The target is an antibiotic biosynthesis monooxygenase from Hyphomonadaceae.

Target sequence: MIGVTAKLEIQDGKQEEFEAIAKELVAKVNANEEGCLMYQLFKTQNSKTSYVFMEQYNSIDAIITHGKTEYFQAAQQKLGGCLAGAPVIEMHDLIG

Starting nanobody, numbered sequentially along the chain: EVQLVESGGGLVKPGGSLRLSCAASGFAISEVDMAWFRQAPGKEREFVSAILSSGSTYYARSVKGRFTISRDNAKNSLYLQMNSLRAEDTAVYYCAAQFRGPTIDKKSSMGYWGQGTLVTVSS

Predicted structure:
């Protein structure tokens, strides 16, 4: 079990565009990826532009599969115009 | 369990060459984006080179034309051939793997790191 957090800073004024693209991605991941146990987008409290994807996979191969899906790659291309900087990605071991 | 183990660092004179290796286990390096970063004393870890799962390669401006990234999928190993070495290339070199995301030149976007190998370029 591997947890992933992907923290994103979005350009001010691009939040609606980002959320529309990201919500579609969330729906496709949850519908198609059996190895992905959780895939949800959160907006950080007390921020106008900060978001985090919170994700859980049953294996490293499930993470690789996710990164190769056509809809994830398409979403990444569309989202690039919304980002204010590089995503912060961290990998977590399940403890509890 | 993912592991990345660098080797091949050492002391070399200016103008010399070294070849770094990174042995990967727990995943197939052909399936992910792989990168080399380096950290000189007192400096932030900086991008050196990357090879995408597609085979496309990228280089930092300071090393382009002198360094070559490659991989051997059968040995599950990543390499960095460093030629025409300069004193400013002195650093600890790190192998990194990205399983998710497009920003291969940012340390914040790497998922796994090796422990590093020291390269010293000195007369």
């Amino acid at each position: 079990m591997i947890g992933v957090t992907a923290k994103l800073e979005i350009q001010d004024g691009k939040q609606e565009e980002f959320e529309a693209i990201a919500k579609e991605l969330v729906a496709k991941v949850n519908a198609n990826e059996e190895g992905c146990l959780m895939y949800q987008l959160f907006k950080t409290q007390n921020s106008k532009t900060s978001y985090v994807f919170m994700e859980q996979y049953n294996s490293i191969d499930a993470i690789i599969t996710h990164g190769k899906t056509e809809y994830f790659q398409a979403a990444q291309q569309k989202l690039g115009g919304c980002l204010a900087g590089a995503p912060v990605i961290e990998m977590h071991d399940l403890i509890g | 369990e993912v592991q990345l183990v660098e080797s091949g660092g050492g002391l070399v004179k200016p103008g010399g060459s070294l070849r770094l290796s990174c042995a990967a286990s727990g995943f197939a390096i052909s399936e992910v984006d792989m990168a080399w970063f380096r950290q000189a004393p007192g400096k932030e870890r900086e991008f050196v080179s990357a090879i995408l799962s597609s085979g496309s390669t990228y280089y930092a401006r300071s090393v382009k034309g002198r360094f070559t990234i490659s991989r051997d999928n059968a040995k599950n190993s990543l390499y960095l051939q460093m030629n025409s070495l300069r004193a400013e290339d002195t650093a600890v070199y790190y192998c990194a793997a990205q399983f998710r995301g497009p920003t291969i030149d940012k340390k914040s976007s790497m998922g796994y790191w090796g422990q590093g190998t020291l390269v010293t370029v000195s007369s």

The structures and effects on binding described here are computed predictions, plausible but not measured.

## Candidate 1: E31S/S108F

In the starting nanobody, E31 of CDR1 lies against the target's I64 and forms a salt bridge with K68. S108 of CDR3 touches the target's V88, hydrogen-bonds to the backbone of P87 and pairs main chain to main chain with I89. The double mutant ranks worse, so the start remains the current lead. No reliable binding pose emerges, and either the lost charge or the added ring could be responsible.

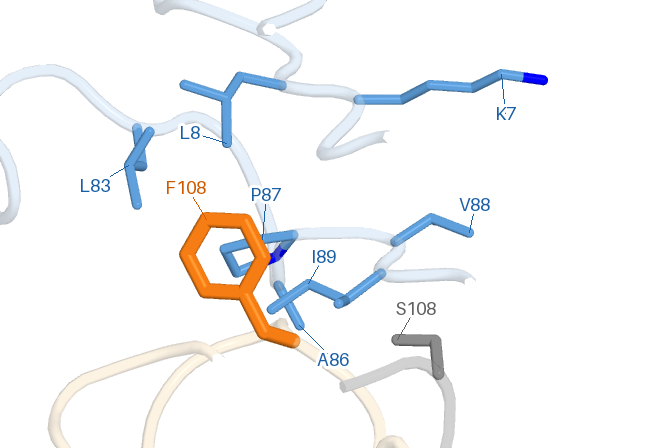
S108F overlaid on the lead's pose near target A86, P87, V88 and I89, with the old side chain gray, the new one orange and target residues blue. Throughout, dashed lines are the polar contacts of just the one model drawn; the text follows the consensus of the predictions, so the two can differ.

## Candidate 2: S109W

S109, in CDR3, donates a hydrogen bond to the backbone of target P87. Tryptophan here is predicted to be harmful, and the nanobody's placement becomes uncertain. A serine hydroxyl works at short range, and a large indole probably cannot reproduce that geometry.

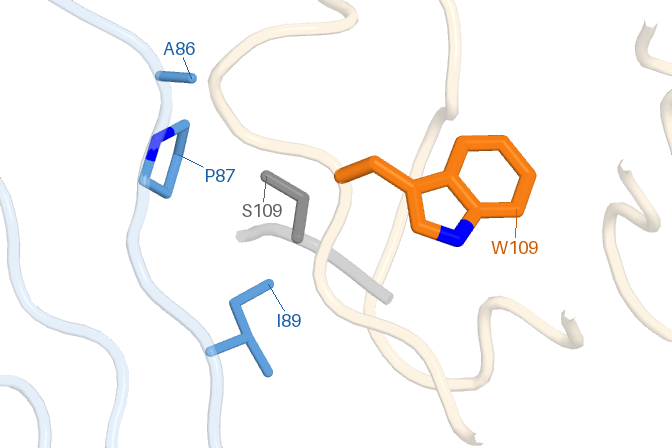
S109W superposed on the lead's pose, beside target A86, P87 and I89.

## Candidate 3: E31N

This mutation changes only E31, the partner of target I64 and K68. It scores below the current lead, with no dependable pose. Asparagine is shorter and neutral, so losing the salt bridge is a reasonable explanation.

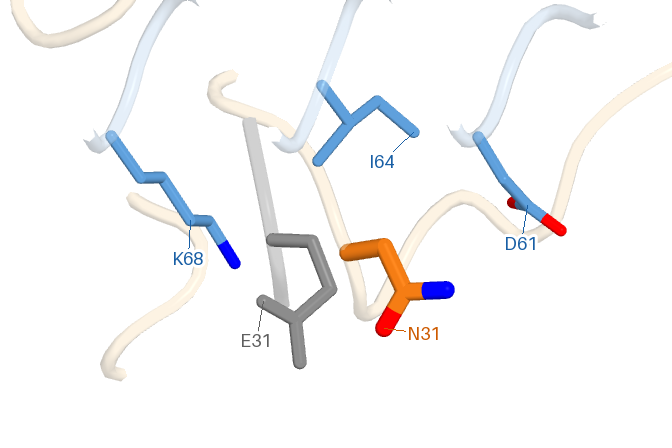
E31N with target D61, I64 and K68.

## Candidate 4: G111L

G111, late in CDR3, only grazes the target's M91. The leucine variant ranks worse. Its contacts cannot be read with confidence, but a nonpolar side chain near the methionine is apparently not enough in this background; the branched shape may fit poorly.

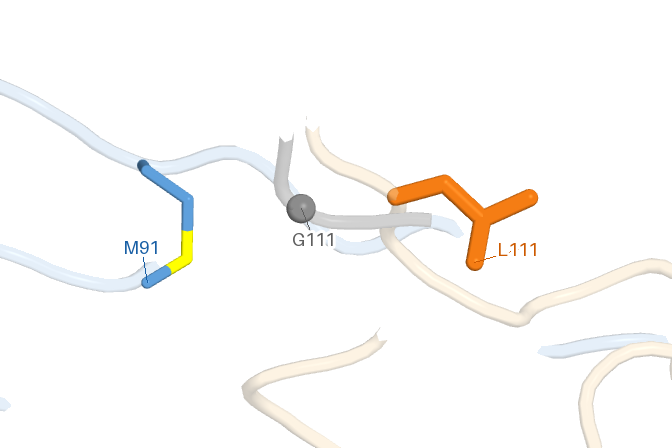
G111L placed on the lead's pose, next to target M91.

## Candidate 5: V32I/Y112F

V32 in CDR1 rests on target I64, while Y112 in CDR3 covers target I60 and M91. Together the mutations are predicted to be harmful, leaving the complex poorly defined. Both are conservative, adding a carbon and removing a hydroxyl, and their effects cannot be separated.

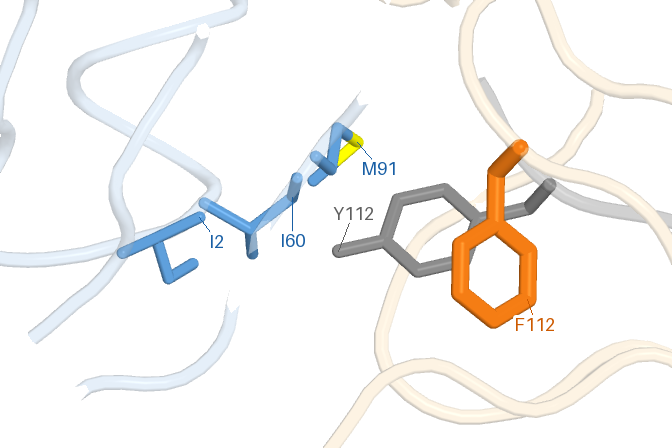
Y112F among target I2, I60 and M91.

## Candidate 6: S109R

Arginine replaces the serine that bonds to the backbone of target P87. The candidate scores below the current lead and settles into no clear pose. Arginine and tryptophan differ in chemistry but are both large, which suggests that this position suits a small hydrogen-bond donor.

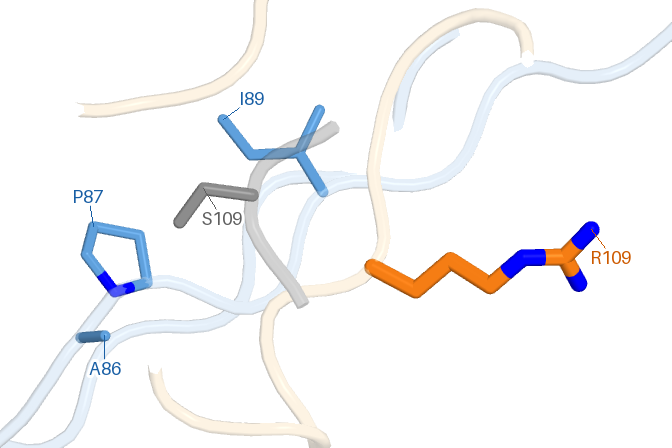
S109R overlaid on the lead's pose, with target A86, P87 and I89.

## Candidate 7: F99H

F99 in CDR3 sits against I60 and I64 on a target helix. Histidine ranks worse. There is no trustworthy structure to inspect, though a polar ring is likely a poor match for a patch of isoleucines.

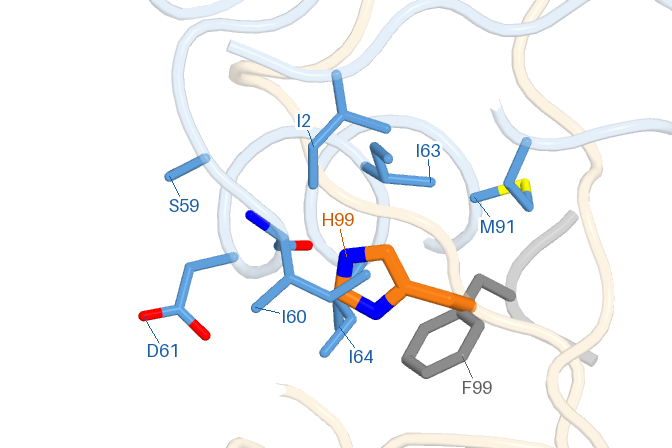
F99H superposed on the lead's pose, near target I60, I63, I64 and M91.

## Candidate 8: R100L

R100 in CDR3 forms a salt bridge with target E55, hydrogen-bonds to Y39 and lies against H66 and F72. Replacing it with leucine is predicted to be harmful, and the binding mode is unresolved. Leucine has less reach and no polar group, so it presumably leaves E55 without a partner from the nanobody.

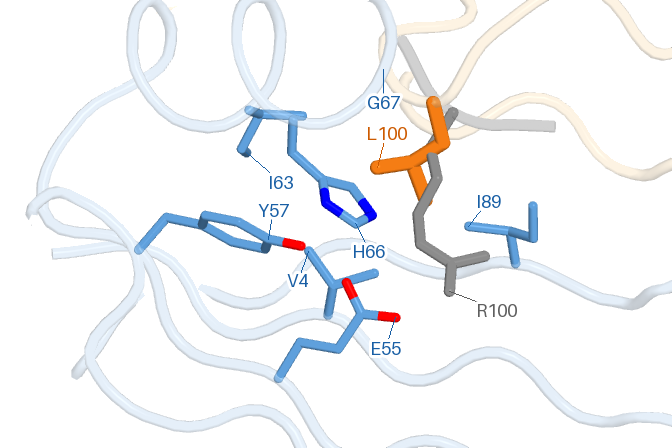
R100L with target V4, E55, Y57, I63 and H66.

## Candidate 9: V32Y

The nanobody's V32 makes a compact hydrophobic contact with target I64. With tyrosine there, the design scores below the current lead, which is still the starting sequence. The ring may be too large, although the pose is too uncertain to show a clash.

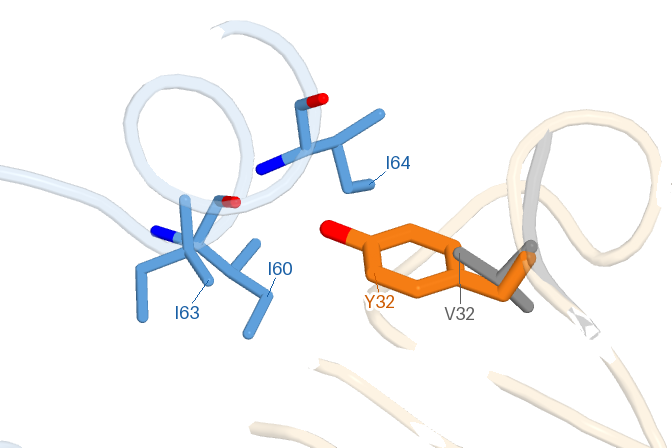
V32Y placed on the lead's pose, beside target I60, I63 and I64.

## Candidate 10: F99L/R100Y

Two CDR3 neighbors change together: F99, on target I60 and I64, and R100, which engages target Y39, E55, H66 and F72. This candidate ranks far better and becomes the current lead, carrying both mutations forward.

L99 touches the target's I60, I63 and M91. Y100 hydrogen-bonds to target E55, with its ring among V4, I63, H66, F72 and I89. Tyrosine seems well suited to a largely nonpolar pocket containing an acid, since it offers both a broad packing surface and a hydroxyl. Leucine at 100 could not bond to E55, while arginine could but probably matched the pocket walls less well. Neither mutation is tested alone, so the gain belongs to the pair.

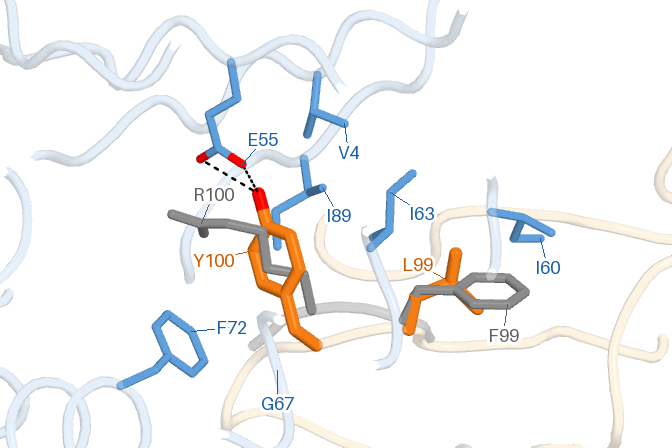
F99L/R100Y with target V4, E55, I60, I63, F72 and I89.

## Candidate 11: G26E/S108G

G26 in CDR1 scarcely reaches target I60, and S108 runs along target P87, V88 and I89. The combination is predicted to be harmless, ranking about level with the current lead, and is not kept. E26 remains at the fringe. G108 gives up the P87 bond and V88 contact but keeps its main-chain pairing with I89, suggesting that the serine side chain is dispensable.

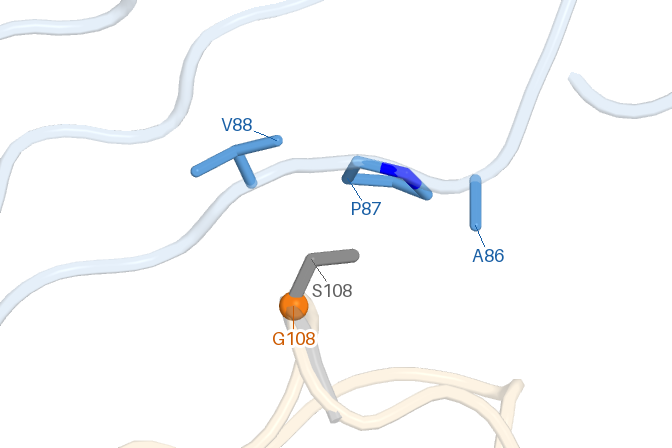
S108G alongside target A86, P87 and V88.

## Candidate 12: E31G

In the current lead, E31 leans on target I64 and K68, and its polar link to K68 is now a backbone hydrogen bond. Glycine scores far below the lead and yields no convincing pose. It could in principle keep a backbone bond, so the cost more likely comes from lost packing, lost negative charge near the lysine, or a looser CDR1.

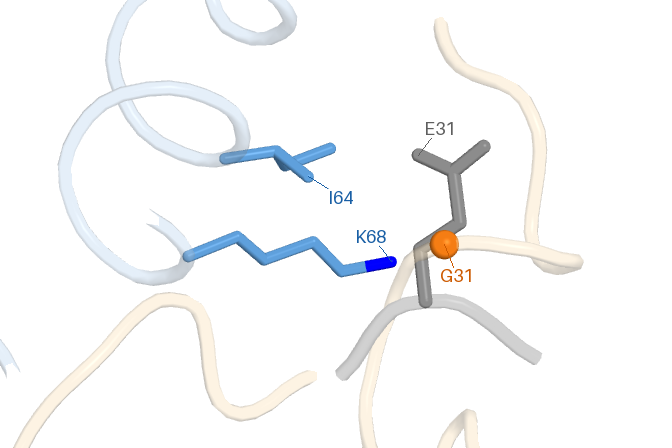
E31G opposite target I64 and K68.

## Candidate 13: S108Q

S108 still hydrogen-bonds to the target's P87 backbone, touches V88 and pairs with I89. Glutamine is predicted to be helpful and joins the current lead. Q108 keeps the I89 pairing and the V88 contact, drops the P87 bond and reaches A86. As the glycine variant suggested, that bond appears expendable, and the longer side chain probably gains by covering more surface.

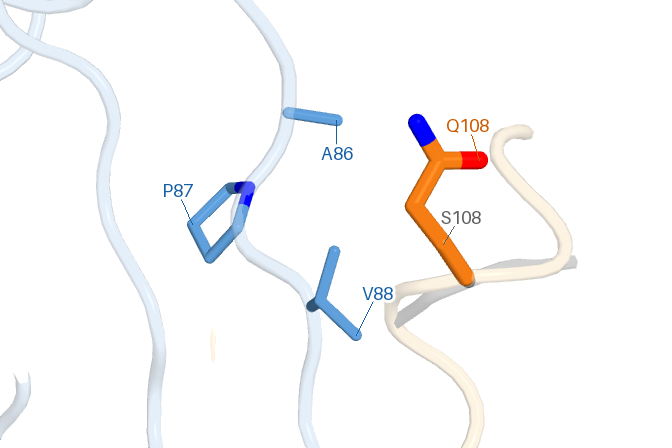
S108Q with target A86, P87 and V88.

## Candidate 14: G101A

G101 follows Y100 in CDR3 and makes only glancing contact with target F72 and Q76. Alanine ranks far worse, and the nanobody is no longer placed reliably. Such light contacts do not explain so large a loss. The loop may need a backbone conformation that favors glycine, or there may be no room for a methyl group.

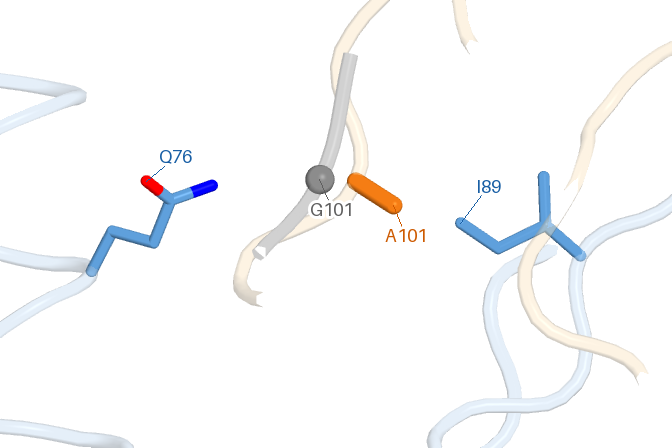
G101A near target Q76 and I89.

## Candidate 15: G111H

Histidine replaces the CDR3 glycine that just brushes target M91. The candidate scores above the current lead and takes its place.

H111 lies against the target's I89 and M91. Elsewhere, the nanobody's L99 trades target M91 for I64, its Y100 trades target V4 for G67, and its E31 loses target I64. A flat ring may fit this strand surface better than branched leucine, though leucine was tried in the starting background, and some of the benefit could come from the wider adjustment.

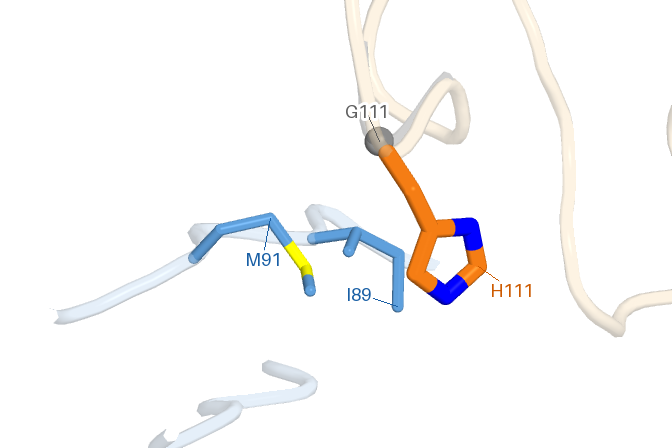
G111H beside target I89 and M91.

## Candidate 16: S109I/H111A

S109 supplies a hydrogen bond to the target's P87 backbone, and H111 covers target I89 and M91. Changing both is predicted to be very harmful, with no well-defined complex. Isoleucine lacks the hydroxyl and alanine lacks the ring. Earlier candidates make either loss a plausible cause, but their shares are unknown.

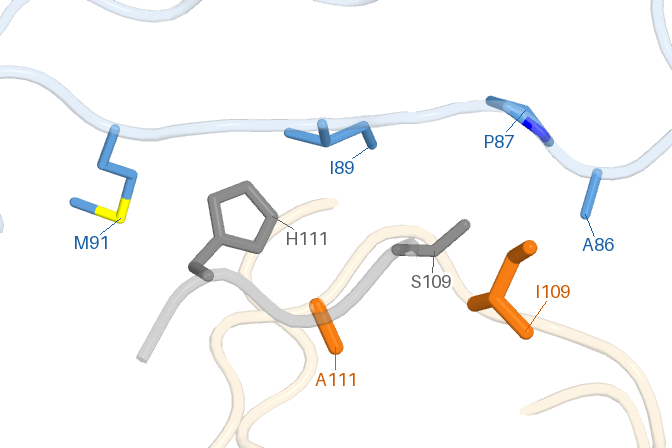
S109I/H111A with target A86, P87, I89 and M91.

## Candidate 17: Y58K/T103F

Y58 in CDR2 has no persistent contact with the target, while T103 in CDR3 touches target A86. The double mutant ranks better, and both mutations are kept. F103 spreads over L83, A86 and P87 in a target loop, whereas K58 still finds no steady partner. The ring's wider hydrophobic contact is the likelier cause, although no candidate isolates it.

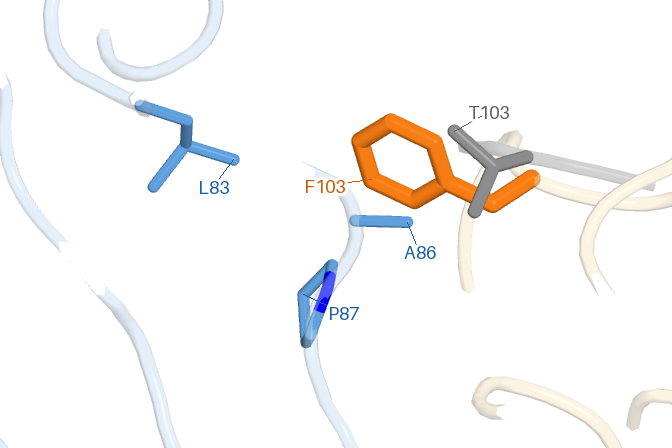
T103F against target L83, A86 and P87.

## What this target favors

The best design overall is candidate 17, which carries Y58K/F99L/R100Y/T103F/S108Q/G111H. It ranks far better than the start, and its interface is predicted with confidence.

Final sequence: EVQLVESGGGLVKPGGSLRLSCAASGFAISEVDMAWFRQAPGKEREFVSAILSSGSTKYARSVKGRFTISRDNAKNSLYLQMNSLRAEDTAVYYCAAQLYGPFIDKKQSMHYWGQGTLVTVSS

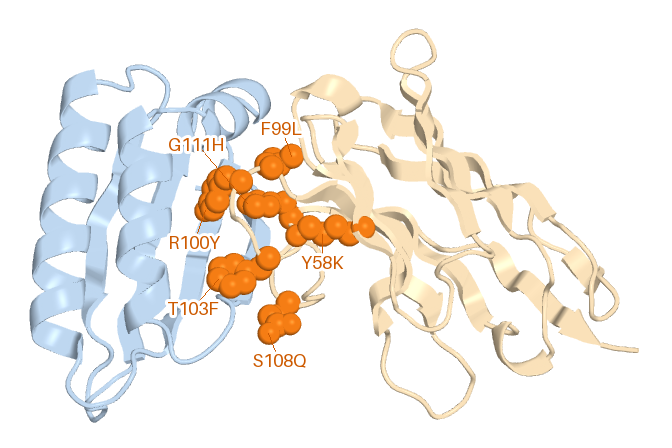
The final complex, with the target pale blue, the nanobody pale orange and side chains that differ from the start as orange spheres.

The predictions favor a mostly hydrophobic interface carried by CDR3. At its center, they prefer leucine at 99, against the target's I63 and I64, together with tyrosine at 100, whose ring packs among helix residues while it hydrogen-bonds to target E55. Along the target's loop and strand from L83 to M91, they favor broader coverage: glutamine at 108, histidine at 111 and probably phenylalanine at 103. Hydrogen bonds to the target backbone accompany this packing, from the main chain at 108 and from a small serine at 109.

Around that core, the predictions favor keeping glutamate at 31 near target K68, a compact valine at 32 on target I64, and glycine at 101. The nanobody's V2 and Y112 cover target I60, though neither is varied alone. The changes to avoid are shorter, neutral residues at 31, bulk at 32 or 109, a polar ring at 99, a side chain at 100 that cannot bond to E55, leucine at 111, and even a methyl group at 101.